Student: The target is HxsD, a His-Xaa-Ser system protein from Pseudomonas, or possibly one domain of it. The site is a mostly helical stretch at the C-terminal end of this sequence: MIHEITARMDSKMSWDLSITLDSGIYSLSVVQRVVYALASLLNISVQRSEAVIILYIVPTSLAGEGPTLGFDAARELVQRNLTDFALREEIHRETSGLREIIASAALRGAGI

The binder is an 83-residue minibinder that starts as: SSVIEKFIEHLRKAISELKSQVDKNNPTMVAILKLLEEALEEAEKEFKKTDAKKLSVEYQLERFFDIFDKKTIDKKVADYLKN

In silico complex, binder last:
Amino acid sequence: MIHEITARMDSKMSWDLSITLDSGIYSLSVVQRVVYALASLLNISVQRSEAVIILYIVPTSLAGEGPTLGFDAARELVQRNLTDFALREEIHRETSGLREIIASAALRGAGI
Amino acid sequence: SSVIEKFIEHLRKAISELKSQVDKNNPTMVAILKLLEEALEEAEKEFKKTDAKKLSVEYQLERFFDIFDKKTIDKKVADYLKN
């Protein structure tokens, strides 16, 4: 669950974006995967406090030119990746028990 | 013939046996087992493309589990997104 989204635009045709996340819903692992996945497009700084994870996002730029990605596209991309990686983490948790039981049985059957 | 091939065959059998035993009124379990069966087939195909056969049995199992896990998650995500 995303608590807050704020943004700032300036006269240099650039922007920054701040997203505040519930740390009970979004793990640091999920956030780190998002940061890694988007590193070529966005510079994302992560601040962790008691109940929240705060993302400070600015676009990458080359040689001081304008942003490589527009604000709306960046917001959509970050939100989509947050949802996707959080879903993947939850599915991993839901399926790991059954996979371990089946894998253990197969290891015994194969004599390992 | 190899230990890893034997392991994969026993894994397939374990899933198949669970499928035959599952209560058909438990659609969640039926869907999960079908998904695991499909993911296993895809993982076996992908594993055969790697050069992991040069590795120890332990590393081969680790590599296969990684592939199987990724296929399972990818298929479940795709299922959620369709609904």
């Amino acid at each position: 669950m995303i608590h807050e989204i704020t943004a700032r635009m300036d006269s240099k045709m650039s922007w920054d974006l701040s997203i505040t996340l519930d740390s009970g819903i979004y793990s640091l692992s999920v956030v780190q995967r998002v940061v890694y996945a988007l590193a070529s497009l966005l510079n994302i700084s992560v601040q962790r406090s008691e109940a929240v994870i705060i993302l400070y996002i600015v676009p990458t730029s080359l040689a001081g030119e304008g942003p490589t990605l527009g604000f709306d596209a960046a917001r959509e991309l970050v939100q989509r990746n947050l949802t996707d990686f959080a879903l993947r983490e939850e599915i991993h948790r839901e399926t790991s028990g059954l996979r371990e039981i089946i894998a253990s049985a197969a290891l015994r059957g194969a004599g390992i | 013939s190899s230990v890893i091939e034997k392991f994969i065959e026993h894994l397939r059998k374990a899933i198949s046996e669970l499928k035959s035993q599952v209560d058909k009124n438990n659609p969640t379990m039926v869907a999960i087992l079908k998904l695991l069966e499909e993911a296993l087939e895809e993982a076996e195909k992908e594993f055969k493309k790697t050069d992991a056969k040069k590795l120890s049995v332990e590393y081969q199992l680790e590599r296969f589990f990684d592939i199987f896990d990724k296929k399972t998650i990818d298929k479940k995500v795709a299922d959620y997104l369709k609904n």

How do they meet?

Tutor: Binder helix 1 lies along the target from I102 to I112, helix 2 meets target L98 and R99, and helix 3 reaches back to target L87. Every structure and outcome here is computed, and none is measured. Each trial modifies the parent sequence, meaning the best design so far.

Student: Trial 1 makes L18R and D74S in the binder. L18 rests against target I102, and D74 forms a salt bridge with target R88. What happens?

Tutor: Predicted binding is reduced, and no reliable pose emerges. Putting a charge beside a hydrophobic residue could be responsible, as could removing the salt bridge.

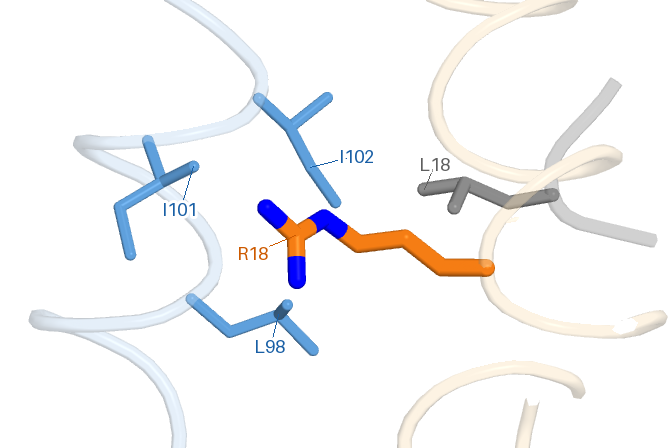
Binder L18R is shown with the old side chain gray, the new one orange, and target L98, I101 and I102 blue. These views use one predicted model apiece and draw its polar contacts as dashes; some don't hold up in repeat predictions, and the text doesn't count them.

Student: Trial 2 tries K6F and T72R. K6 contacts target A110, while T72 grazes target T95 and R99.

Tutor: The pair is predicted to be harmful. The binder cannot be placed with confidence, so contacts offer no explanation.

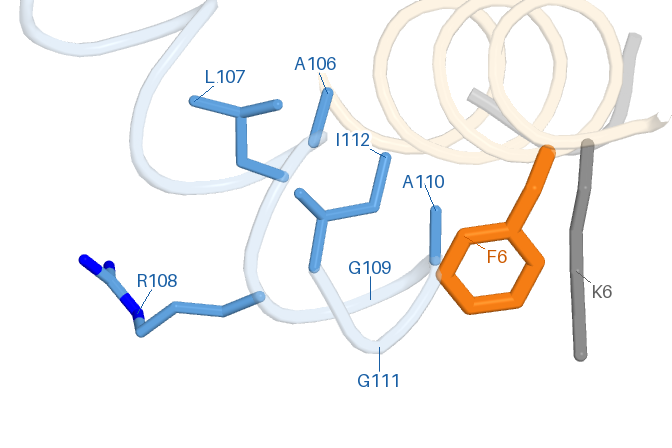
K6F is overlaid on the earlier pose, beside target A106 through I112.

Student: What about trial 3, I32W and F68D? I32 only brushes target L98, and F68 target R99.

Tutor: They are predicted to destabilize the complex, leaving its arrangement uncertain. Perhaps tryptophan is too bulky, or aspartate disrupts hydrophobic packing.

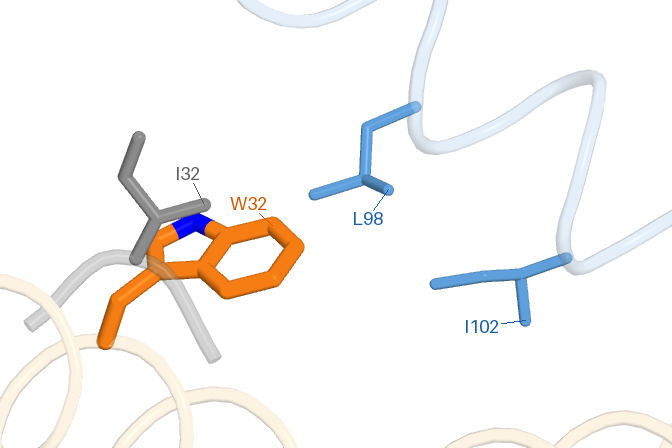
I32W is superimposed on the earlier pose, near target L98 and I102.

Student: Trial 4 combines I15F and I32F. I15 touches target I102, and I32 skims target L98.

Tutor: Predicted binding is essentially unchanged, so the parent sequence stays. F15 still meets target I102, and F32 lies against target T95 and L98. The added contact brings no evident net benefit.

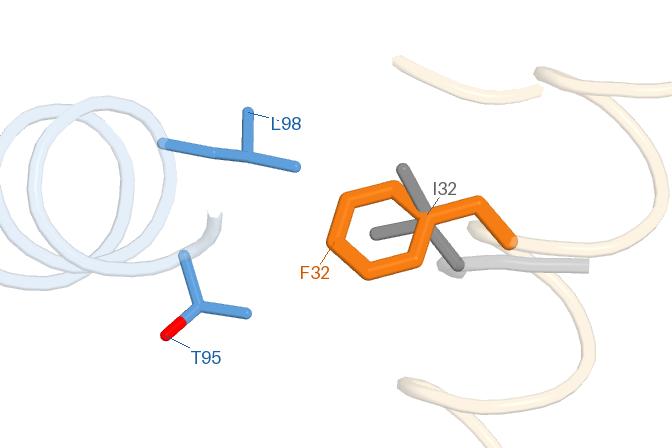
I32F appears with target T95 and L98.

Student: Trial 5 makes L36F and I73V. L36 sits against target L98 and R99, and I73 against target R88 and H92.

Tutor: These are predicted to be helpful, and both enter the parent sequence. F36 keeps leucine's partners and adds target T95 and I102, while V73 retains its contacts. Binder A14 gains target I102, though binder L61 loses target L107. The ring probably covers this surface more fully, but either substitution could contribute.

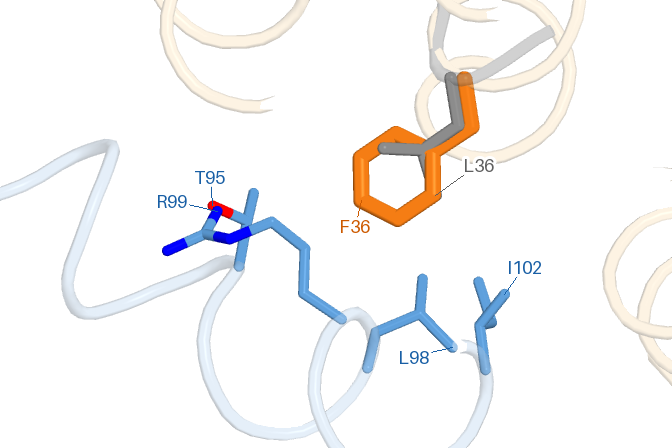
L36F is shown with target T95, L98, R99 and I102.

Student: Trial 6 brings F7L and K76R. F7 contacts target A106 and L107, and K76 contacts target I91.

Tutor: Predicted binding is greatly improved, and both are carried forward. L7 keeps those contacts and reaches target I112, while R76 stays on target I91. Binder F65 adds target L107, and binder Y80 adds target I91. The smaller leucine may let the helices settle closer, although its effect cannot be separated from arginine's.

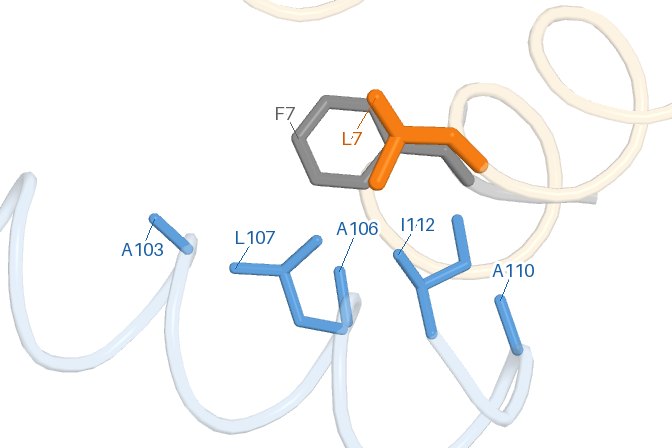
F7L appears among target A103, A106, L107, A110 and I112.

Student: Trial 7 tries H10I and V77W. H10 touches target A106, G109 and A110 and hydrogen-bonds to the G109 backbone. V77 meets target R88 and I91.

Tutor: This is predicted to destabilize the complex. I10 touches only target G109, without the hydrogen bond, and W77 meets target T83 and L87. The binder shifts, and its V3 and K6 lose their contacts. Isoleucine's lack of a polar group and tryptophan's bulk are both plausible causes.

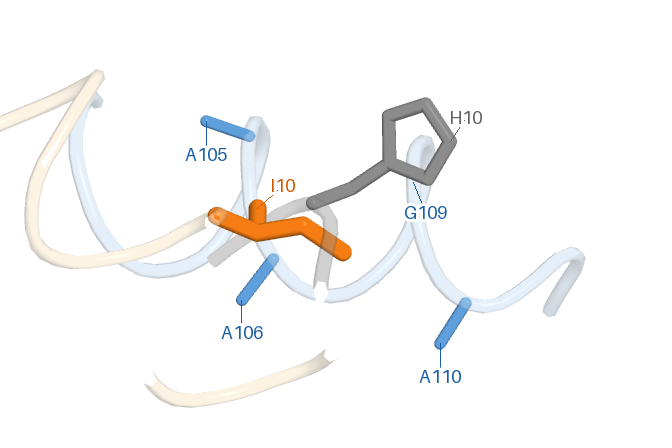
H10I is drawn with target A105, A106, G109 and A110.

Student: Trial 8 makes D69T and K70Q. D69 lies against target R99 and forms a salt bridge with it. K70 has no consistent target contact.

Tutor: They are predicted to stabilize the complex, and both join the parent sequence. T69 touches target R99 without the salt bridge, and Q70 still has no steady partner. The contacts do not explain the gain.

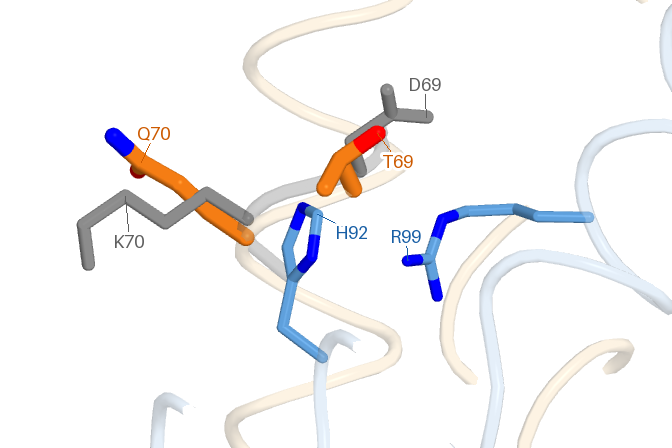
D69T and K70Q are shown with target H92 and R99.

Student: And trial 9, L7I with F65W? L7 contacts target A106 and L107, and F65 contacts target A103 and L107.

Tutor: Predicted binding is reduced. In a shifted pose, I7 merely grazes target A110 and I112, W65 moves to target R99 and I102, and binder L11 loses I102. Isoleucine's branching near the backbone, or the larger ring, may fit poorly around target L107.

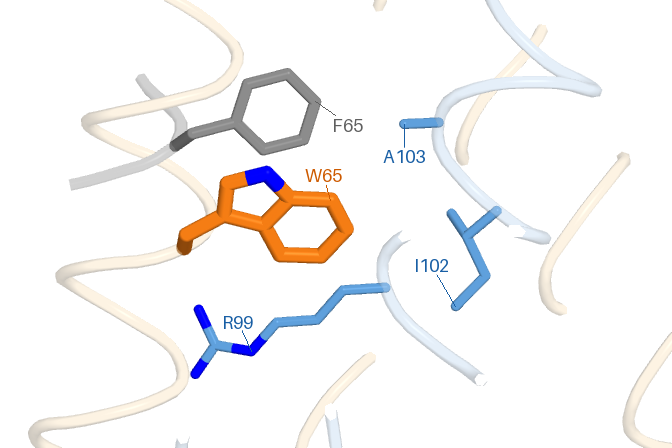
F65W appears with target R99, I102 and A103, with the old binder laid onto the new pose.

Student: Trial 10 pairs T28H with T69D. T28 has no regular target partner, and T69 touches target R99.

Tutor: The combination is predicted to be harmful. D69 restores the salt bridge and H28 brushes target E94, but binder K6, L33 and L81 lose contacts. Together with trial 8, this suggests threonine suits position 69 better, though neither trial isolates it.

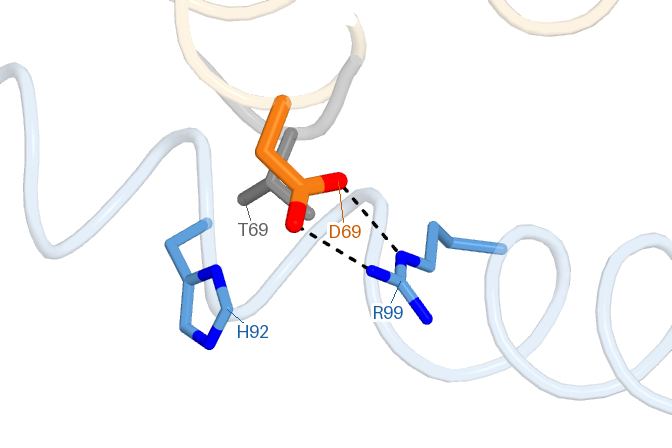
T69D is drawn beside target H92 and R99.

Student: Trial 11 makes L11A and F68H. L11 rests on target I102 and A106, and F68 now rests on target R99.

Tutor: Predicted binding is sharply reduced, with no dependable pose. Alanine may leave a hole in the hydrophobic interface, though histidine could also matter.

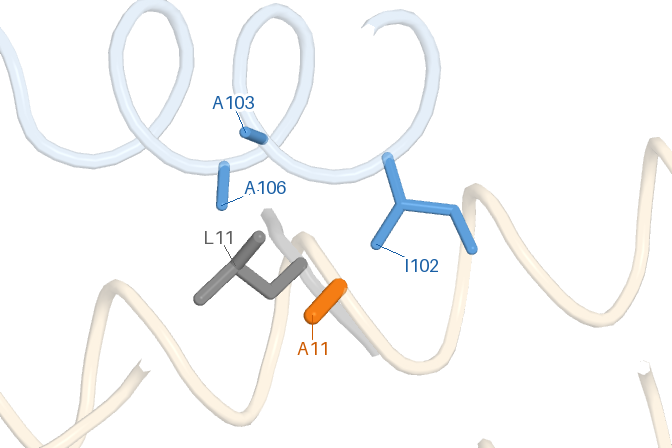
L11A is shown with target I102, A103 and A106.

Student: Trial 12 combines L11A, at that same contact with target I102 and A106, with D66E. D66 makes no lasting target contact.

Tutor: This is predicted to be very harmful too. A11 scarcely reaches its partners, E66 gains none, and binder V3 loses target I112. Since D66E is conservative, shortening L11 is the likelier cause.

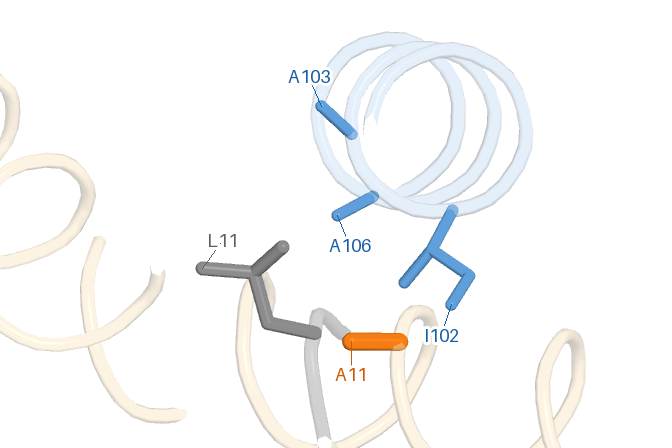
Target I102, A103 and A106 are drawn around L11A.

Student: Trial 13 tries V3F and R76F. V3 touches target I112, and R76 touches target I91.

Tutor: They are predicted to destabilize the complex. Both rings keep those partners, and F76 adds target T95. However, binder A14 and L33 lose contacts, and binder F36 loses T95. Accommodating the rings may loosen the packing elsewhere.

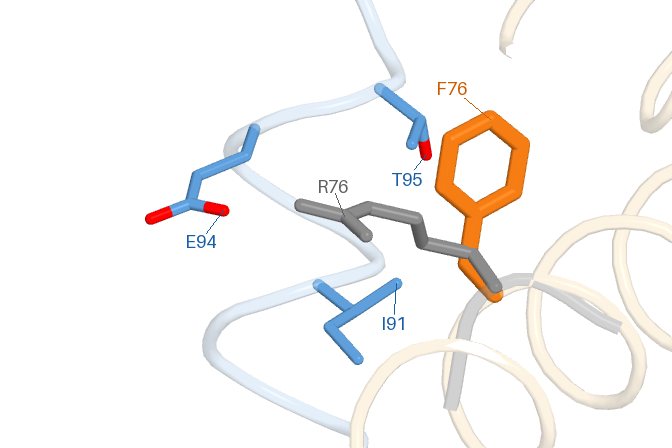
R76F appears with target I91, E94 and T95.

Student: Trial 14 makes F68D and V73W. F68 contacts target R99, and V73 contacts target H92.

Tutor: Predicted binding is reduced. D68 has no steady partner, W73 moves onto target R99, and the pose shifts, separating binder L11 from target I102. Losing one ring or making room for the other may displace the binder.

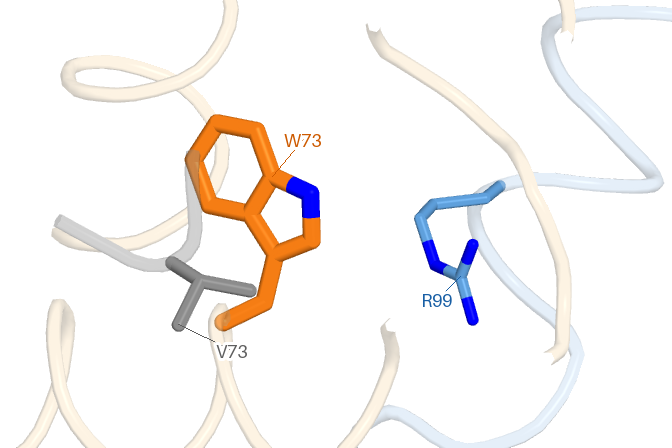
V73W is shown with target R99, with the old binder overlaid on the new pose.

Student: Trial 15 pairs L11V with T72D. L11 meets target I102 and A106, and T72 now hydrogen-bonds to target R99.

Tutor: They are predicted to destabilize the complex severely, and no trustworthy pose results. As with alanine, valine may be too short for position 11, although T72D could share the blame.

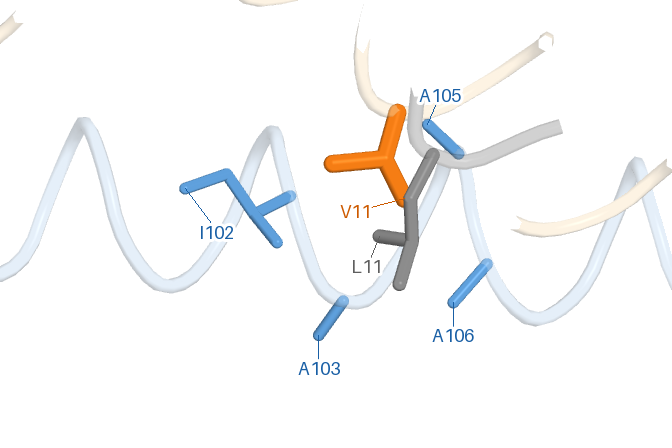
L11V is drawn with target I102, A103, A105 and A106.

Student: Trial 16 brings H10N and F65L. H10 covers target A106, G109 and A110, with its hydrogen bond to G109. F65 lies against target A103 and L107.

Tutor: These are predicted to be harmful. N10 contacts only target A106, bonding to its backbone instead, while L65 hardly reaches the ring's partners. Both smaller side chains seem to cover too little surface.

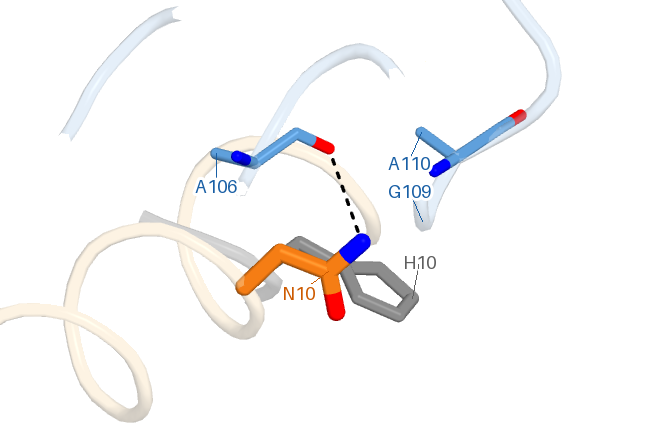
H10N appears beside target A106, G109 and A110.

Student: Trial 17 tries L61I and V73M. L61 touches target I112, and V73 touches target H92.

Tutor: Predicted binding is reduced. I61 keeps its contact and M73 spreads across target R88, I91 and H92. Binder M29 and I32 gain contacts, but binder L33 loses target L98 and binder L81 loses target L87. Those losses may outweigh the gains, though the contacts give no clear answer.

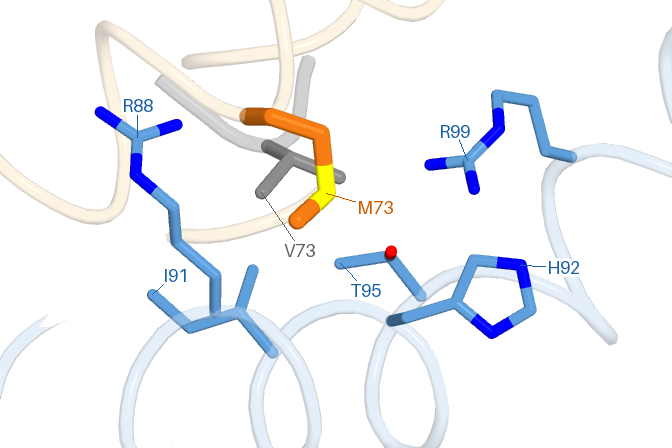
V73M is shown with target R88, I91, H92, T95 and R99.

Student: Trial 18 makes I32K and Y80P. I32 lightly touches target L98, and Y80 rests on target L87.

Tutor: The pair is predicted to be very harmful, and the binder's placement is unresolved. Proline probably disrupts helix 3 while removing an aromatic contact, and lysine may be unwelcome beside target L98.

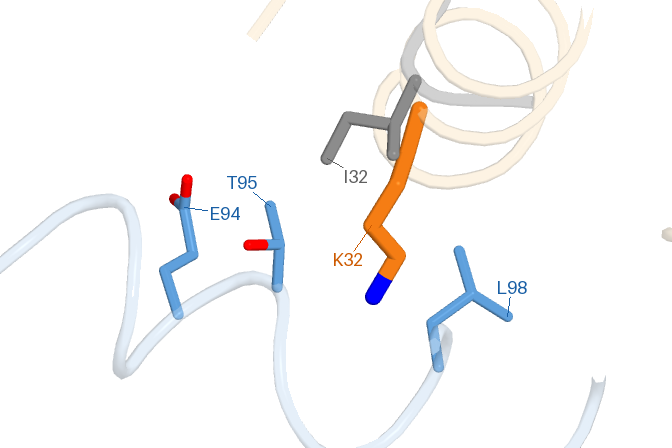
I32K is laid onto the earlier pose, near target E94, T95 and L98.

Student: Which design comes out best overall?

Tutor: The parent sequence from trial 8, carrying F7L, L36F, D69T, K70Q, I73V and K76R. Its modelled interface is confident, and predicted binding is greatly improved over the start. Its sequence is: SSVIEKLIEHLRKAISELKSQVDKNNPTMVAILKLFEEALEEAEKEFKKTDAKKLSVEYQLERFFDIFTQKTVDKRVADYLKN

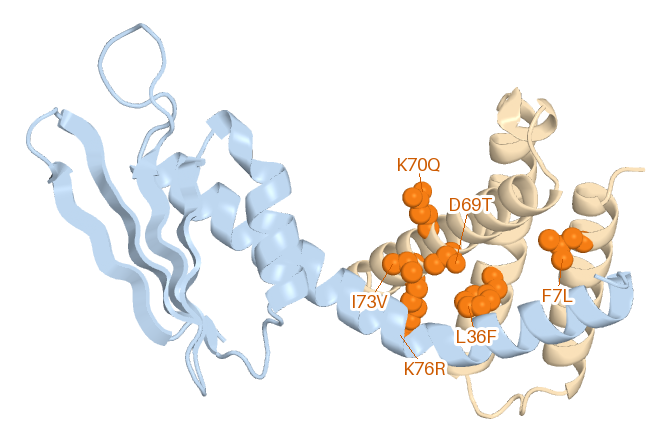
The final complex shows the target in pale blue and the binder in pale orange, with side chains that differ from the start as orange spheres.

Student: So what does this target want from a binder?

Tutor: The predictions favor a closely fitted, largely hydrophobic face, though paired substitutions make each preference an inference. On binder helix 1, the strongest case is for leucine at 11, against target I102 and A106. Leucine at 7, a nonpolar residue at 18, and histidine at 10, bonded to the target G109 backbone, accompany it. On helix 2, phenylalanine at 36 spans target T95 to I102.

On binder helix 3, they favor F65 against target A103 and L107, with F68, T69 and T72 around target R99. A compact V73 meets target H92, D74 pairs with target R88, and binder R76, V77 and Y80 cover the patch around target I91 and L87.

They disfavor shortening binder L11, tryptophan at 65, 73 or 77, aspartate at 68, proline at 80, and positive charges at 18 or 32. An extra contact or salt bridge does not reliably improve predicted binding when packing elsewhere is lost.